# Mutating a nanobody against a putative viral glutamine amidotransferase

A tyrosine is the lone strand residue in a binding site otherwise built from helices and loops. It belongs to our target, a putative glutamine amidotransferase from a prokaryotic dsDNA virus, and the binder is a 116-residue nanobody. All structures and binding outcomes here are computed predictions, not measurements.

Target sequence: MCGIVGYSSQDPKPNHFAILHNLIIESSVRGLHSYGYSFVKDDKLITRKYHELDDISFPVSDKIIYHNRYSTSGDYKNHKNNQPIHIDDMALVFNGVIDMRTKHQMEKAHNITMETDNDGEILIQRCGNDKELITRFVNDIKGSFAGIVLDSENKMFVIRNKKRPCWIFEYENATFIASTRDIFKRVDDTFEPTPIKAGVLYEL

Starting nanobody: QVQLVESGGGLVRTGGSLRLSCAASGSNTTINLAKWYRQAPGLQREWIATIFKGGIVFYASSVEGRFTGSRENEETVYLYLNNLEPEDTAVYYCEVFIISQSEGYWGQGTQVTVSS

Numbering is sequential along each chain, with no antibody scheme. Besides that tyrosine, Y171, the site includes a helical stretch from P14 to E26, a loop from L53 to I56, and V187, D188 and F191. Every mutation is in the binder, and each variant is built on and compared with the running best, initially the starting design.

## 1. F52Y

Binder F52, in CDR2, rests against target H21 and I25. In summary, F52Y is a large predicted setback. No reliable pose emerges. Tyrosine adds only a hydroxyl, so this spot may lack the room or the hydrogen-bond partner that a buried polar group needs.

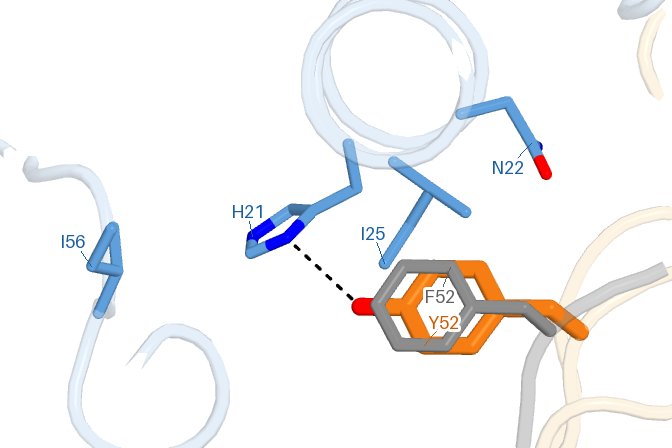
F52Y near target H21, N22, I25 and I56, with the old side chain gray, the new one orange and target residues blue. In every panel, a dashed line is a polar contact in that particular model; only those that persist from model to model count as bonds in the text.

## 2. F97T

Binder F97, in CDR3, covers target P14 and A18. In mutant F97T, predicted binding is greatly diminished, and the complex cannot be placed with confidence. Proline and alanine offer a low, nonpolar surface that a small, partly polar threonine probably cannot cover.

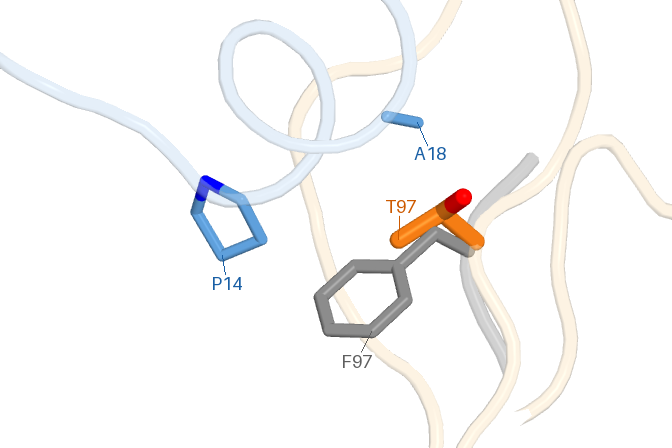
F97T, laid onto the earlier pose, with target P14 and A18.

## 3. I99L

Binder I99, in CDR3, touches target I19, Y171 and F191, while its backbone hydrogen-bonds to N15 and Y171. The I99L variant is dropped, as it is predicted to bind far worse. Its pose is uncertain. Leucine is similarly hydrophobic but branches farther from the backbone, so shape seems to matter here.

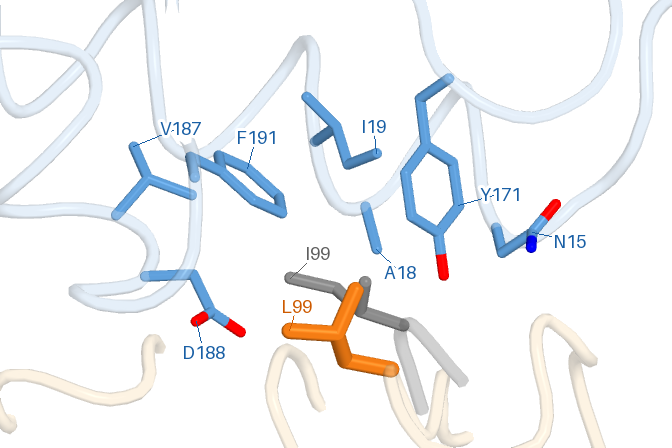
I99L, laid onto the earlier pose, with target N15, I19, Y171 and F191.

## 4. F52Y, F97T, S102N

Binder F52 meets target H21 and I25, F97 meets P14 and A18, and S102 grazes K13, P14 and N15. Carrying these three mutations, the modelled complex appears far less stable than the running best. It has no dependable pose. F52Y and F97T were each costly alone, so we learn little about S102N.

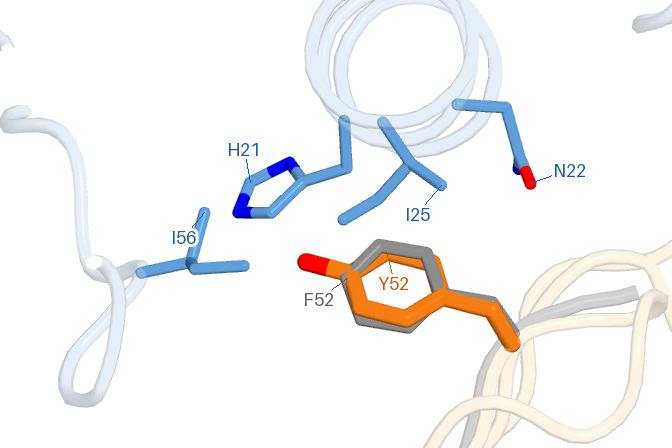
F52Y from this variant, laid onto the earlier pose, with target H21, N22, I25 and I56.

## 5. K35V, F97D, G104S

Binder K35, in CDR1, brushes target H21 and I56, F97 lies over P14 and A18, and G104 skims P14. The predicted result for this trio is a setback. The binding geometry is unresolved. A charged aspartate on a nonpolar patch is a plausible cause, though the other mutations may contribute.

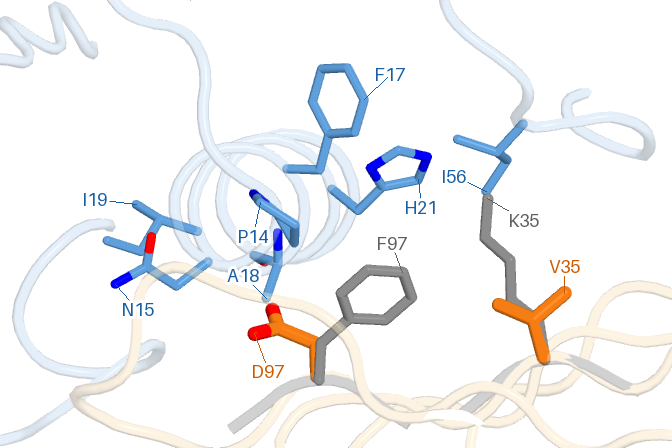
K35V and F97D, laid onto the earlier pose, with target P14, A18, H21 and I56.

## 6. K35Y, F52H, F58L

Binder K35 lightly contacts target H21 and I56, and F52 sits against H21 and I25. F58, in CDR2, spans target I25, L53, D54 and I56. In this mutant, predicted binding falls sharply, leaving no trustworthy pose. Making one phenylalanine polar and shrinking the other may weaken the hydrophobic cover around I25.

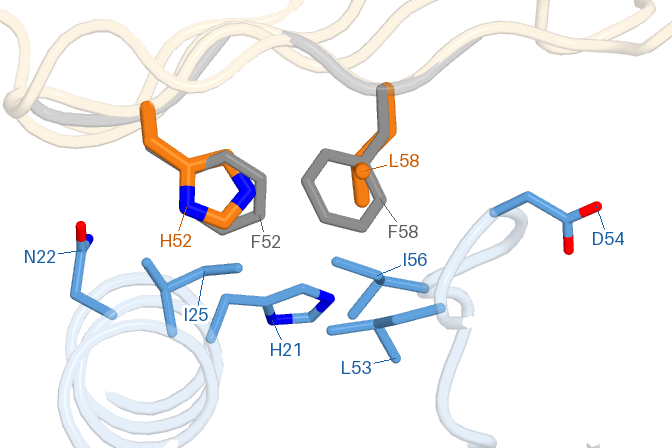
F58L and F52H, laid onto the earlier pose, with target H21, I25, L53, D54 and I56.

## 7. K35S, Q101S, E103L

These binder residues make only glancing contacts: K35 with target H21 and I56, Q101 with N15, and E103 with K13 and P14. The variant is dropped, with far worse predicted binding. No convincing pose forms, and such faint contacts do not explain so large a loss.

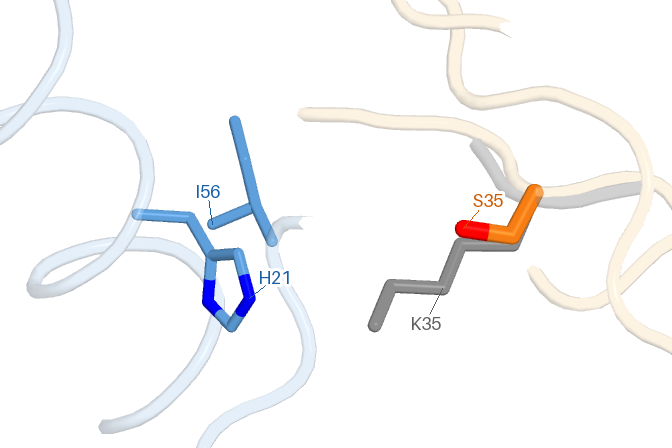
K35S, laid onto the earlier pose, with target H21 and I56.

## 8. G54N, I56V, Q101E

Binder G54, in CDR2, has no steady target contact, binder I56 grazes target I25, and Q101 grazes N15. Carrying these mutations, the modelled complex appears far more stable, and it becomes the running best.

Binder N54 now hydrogen-bonds to target E26, and V56 settles against I25. E101 still only brushes N15, while I99 loses contact with F191. An amide donor suits a glutamate, and the shorter valine may fit I25 more comfortably, but no mutation can be credited alone.

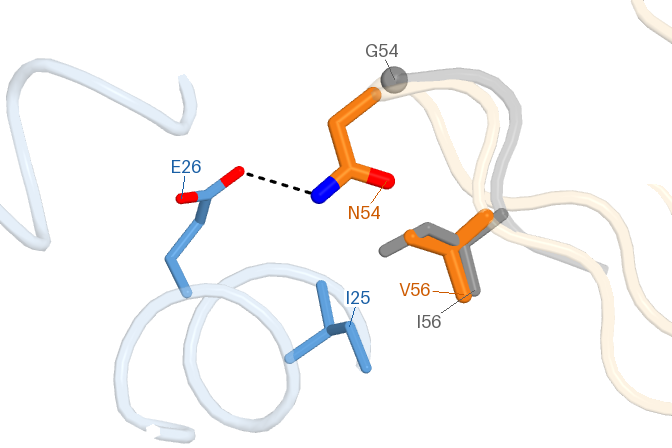
I56V and G54N with target I25 and E26.

## 9. N54W, S102W, G104Y

In the new running best, binder N54 hydrogen-bonds to target E26, S102 leans on K13, and G104 skims P14. Together, these mutations are a large predicted setback. The pose is unreliable. Three bulky rings may crowd the interface, and the amide that paired with E26 is gone.

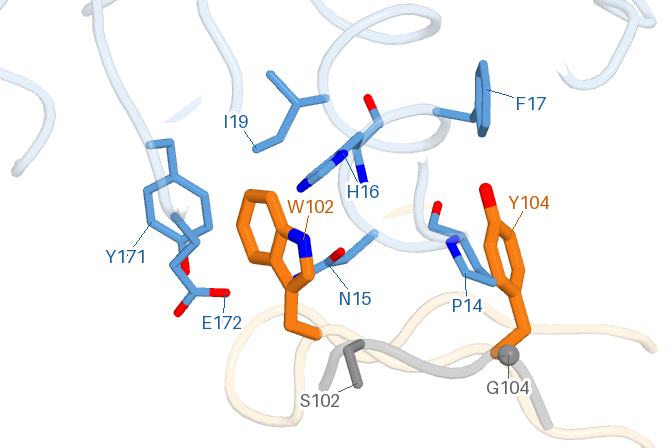
S102W and G104Y, laid onto the earlier pose, with target P14, N15, H16 and Y171.

## 10. N32F

Binder N32, in CDR1, hydrogen-bonds to target N22 through its backbone. In mutant N32F, predicted binding is enhanced, making this the running best.

The backbone bond survives, and the new ring nestles against target I19, V187, D188 and F191. Binder K53 gains a salt bridge to D188, I99 regains F191, and S102 forms a backbone-to-backbone hydrogen bond with N15. Meanwhile, binder K35 loses a salt bridge to target D55, and framework W47 loses contact with D54. Filling a largely hydrophobic patch apparently outweighs those losses.

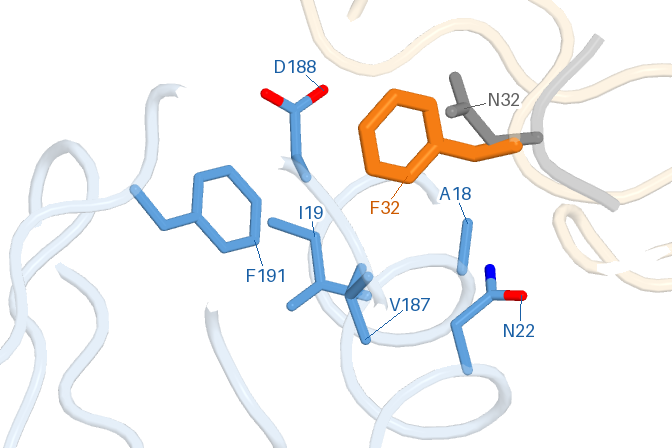
N32F with target I19, N22, V187, D188 and F191.

## 11. L33A, F52Y, G104N

Binder L33, in CDR1, contacts target A18 and H21, F52 meets H21, I25 and I56, and G104 brushes P14. This variant is dropped, since its predicted binding is far worse. It finds no credible pose. F52Y already hurt alone, and alanine at 33 probably leaves a gap against the helix.

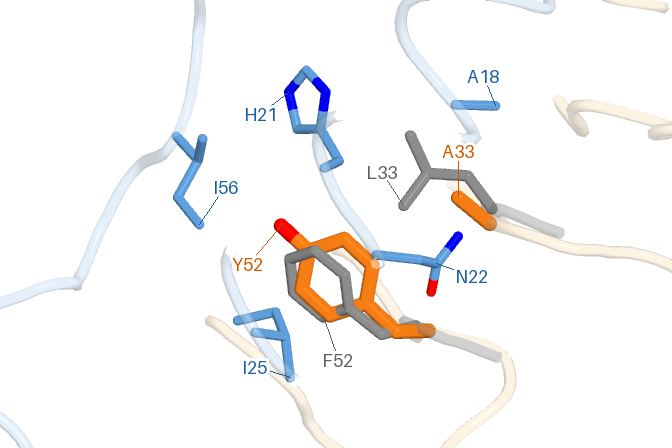
F52Y and L33A, laid onto the earlier pose, with target A18, H21, I25 and I56.

## 12. L33V, E101D, S102G

Binder L33 rests on target A18 and H21, E101 grazes N15, and S102 touches K13 and shares a backbone hydrogen bond with N15. With all three shortened, the modelled complex appears much less stable than the running best. Its arrangement is uncertain. Valine may fall short of the helix, and glycine may loosen CDR3.

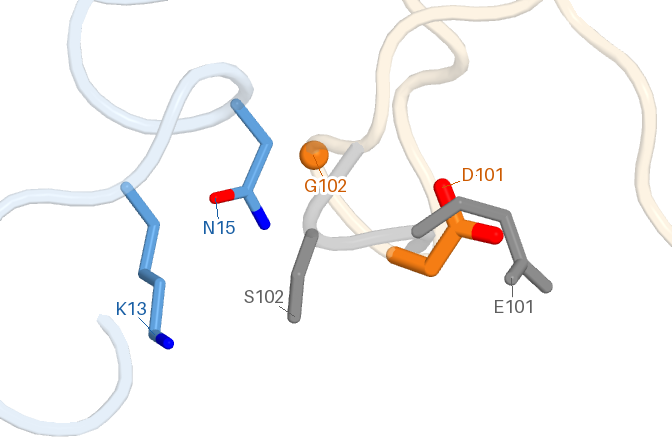
S102G and E101D, laid onto the earlier pose, with target K13 and N15.

## 13. K53T, F58W, I99M

Binder K53, in CDR2, forms a salt bridge with target D188, hydrogen-bonds to the V187 backbone, and bonds to N22 through its own backbone. F58 spans target I25, L53, D54 and I56. I99 touches I19, Y171 and F191, with backbone bonds to N15 and Y171. The combination is a large predicted setback.

T53 keeps the backbone bond and adds another hydrogen bond to N22, but loses V187 and D188. W58 loses D54, while M99 keeps its predecessor's contacts and adds D188. Elsewhere, F32 trades D188 for A18, a hydrogen bond to N15 shifts from S102 to E101, and E103 leaves P14. Losing lysine's reach and charge is a likely cost, though it is not isolated.

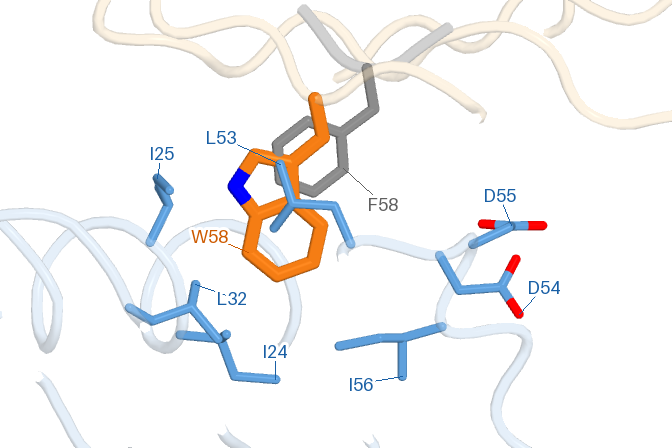
F58W with target I25, L53, D54 and I56.

## 14. K53L, Y59H, G104L

Binder K53 links target N22, V187 and D188, Y59 brushes D54, and G104 brushes P14. In this mutant, predicted binding is strongly diminished, with no well-supported pose. Leucine cannot form a salt bridge, which again points toward K53 without clearing the other mutations.

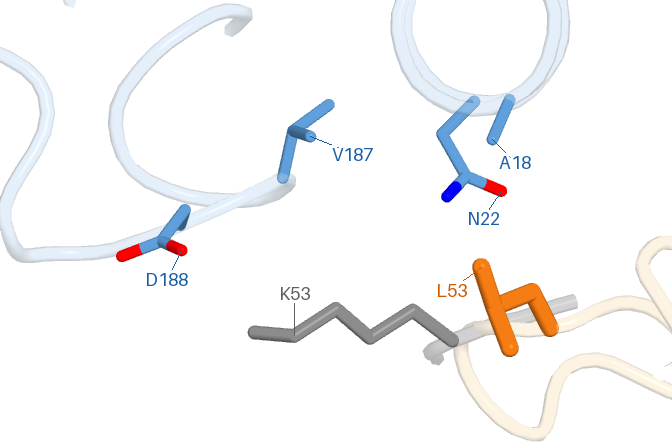
K53L with target N22, V187 and D188.

## 15. F97V

Binder F97 still covers target P14 and A18. The F97V variant is dropped, being predicted to bind far worse. Its placement is doubtful. Valine resembles threonine without the hydroxyl, so the two single mutations suggest that this patch needs a large side chain as well as a nonpolar one.

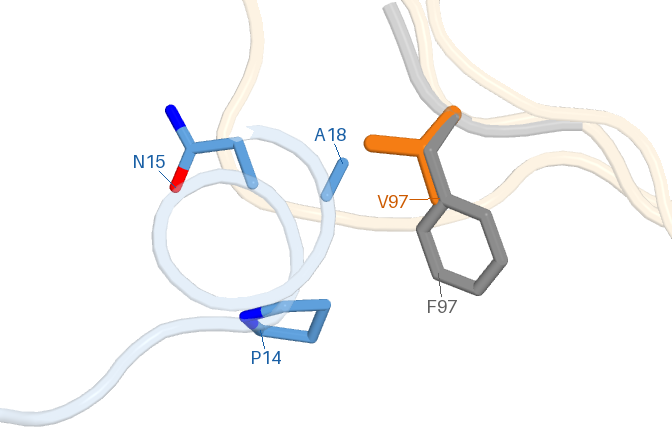
F97V, laid onto the earlier pose, with target P14, N15 and A18.

## 16. K53Y, N54G, S102D

Binder K53 engages target N22, V187 and D188, N54 touches and hydrogen-bonds to E26, and S102 meets K13 and N15. Carrying these mutations, the modelled complex appears far less stable than the running best. No firm pose results. Removing the partners of both acidic residues, D188 and E26, probably contributes.

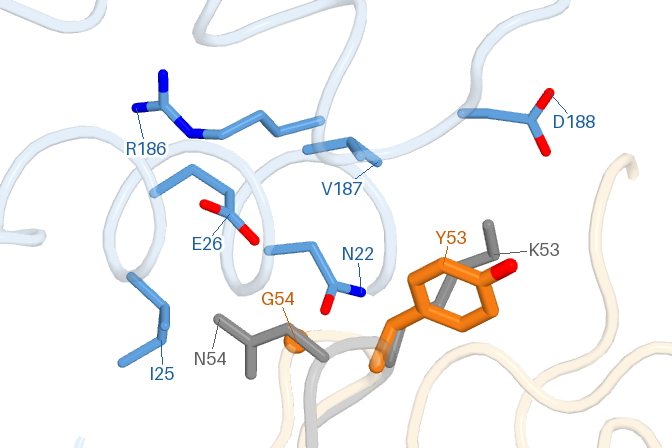
K53Y and N54G, laid onto the earlier pose, with target N22, E26, V187 and D188.

## What this target wants

The overall best is variant 10, carrying N32F, G54N, I56V and Q101E. Its interface is confidently modelled, and it is predicted to bind far better than the starting design.

Final nanobody: QVQLVESGGGLVRTGGSLRLSCAASGSNTTIFLAKWYRQAPGLQREWIATIFKNGVVFYASSVEGRFTGSRENEETVYLYLNNLEPEDTAVYYCEVFIISESEGYWGQGTQVTVSS

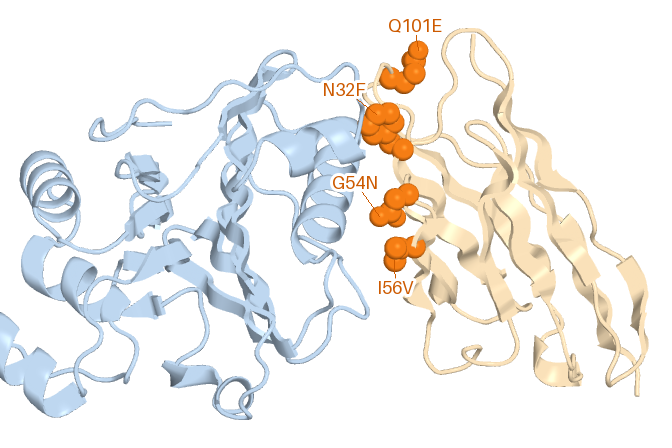
The final complex, with the target pale blue, the binder pale orange and side chains that differ from the start as orange spheres.

The predictions favor closely fitted hydrophobic side chains along the target's helix. Single mutations support four binder residues: F32 against target I19, V187 and F191; F52 against H21 and I25; F97 over P14 and A18; and I99 beside I19 and Y171. Binder L33, V56 and F58 extend this nonpolar surface, though they were only changed in combination.

The predictions also favor polar partners for the target's acids, again on evidence from combined mutations: a long, positive K53 for D188 and a hydrogen-bond donor, N54, for E26. The best design keeps backbone hydrogen bonds to target N15, N22 and Y171.

They disfavor a polar ring at binder position 52, a small side chain at 97, leucine at 99 and, less certainly, shortening L33 or losing the charge at 53. On this surface, even a conservative substitution can carry a large predicted cost.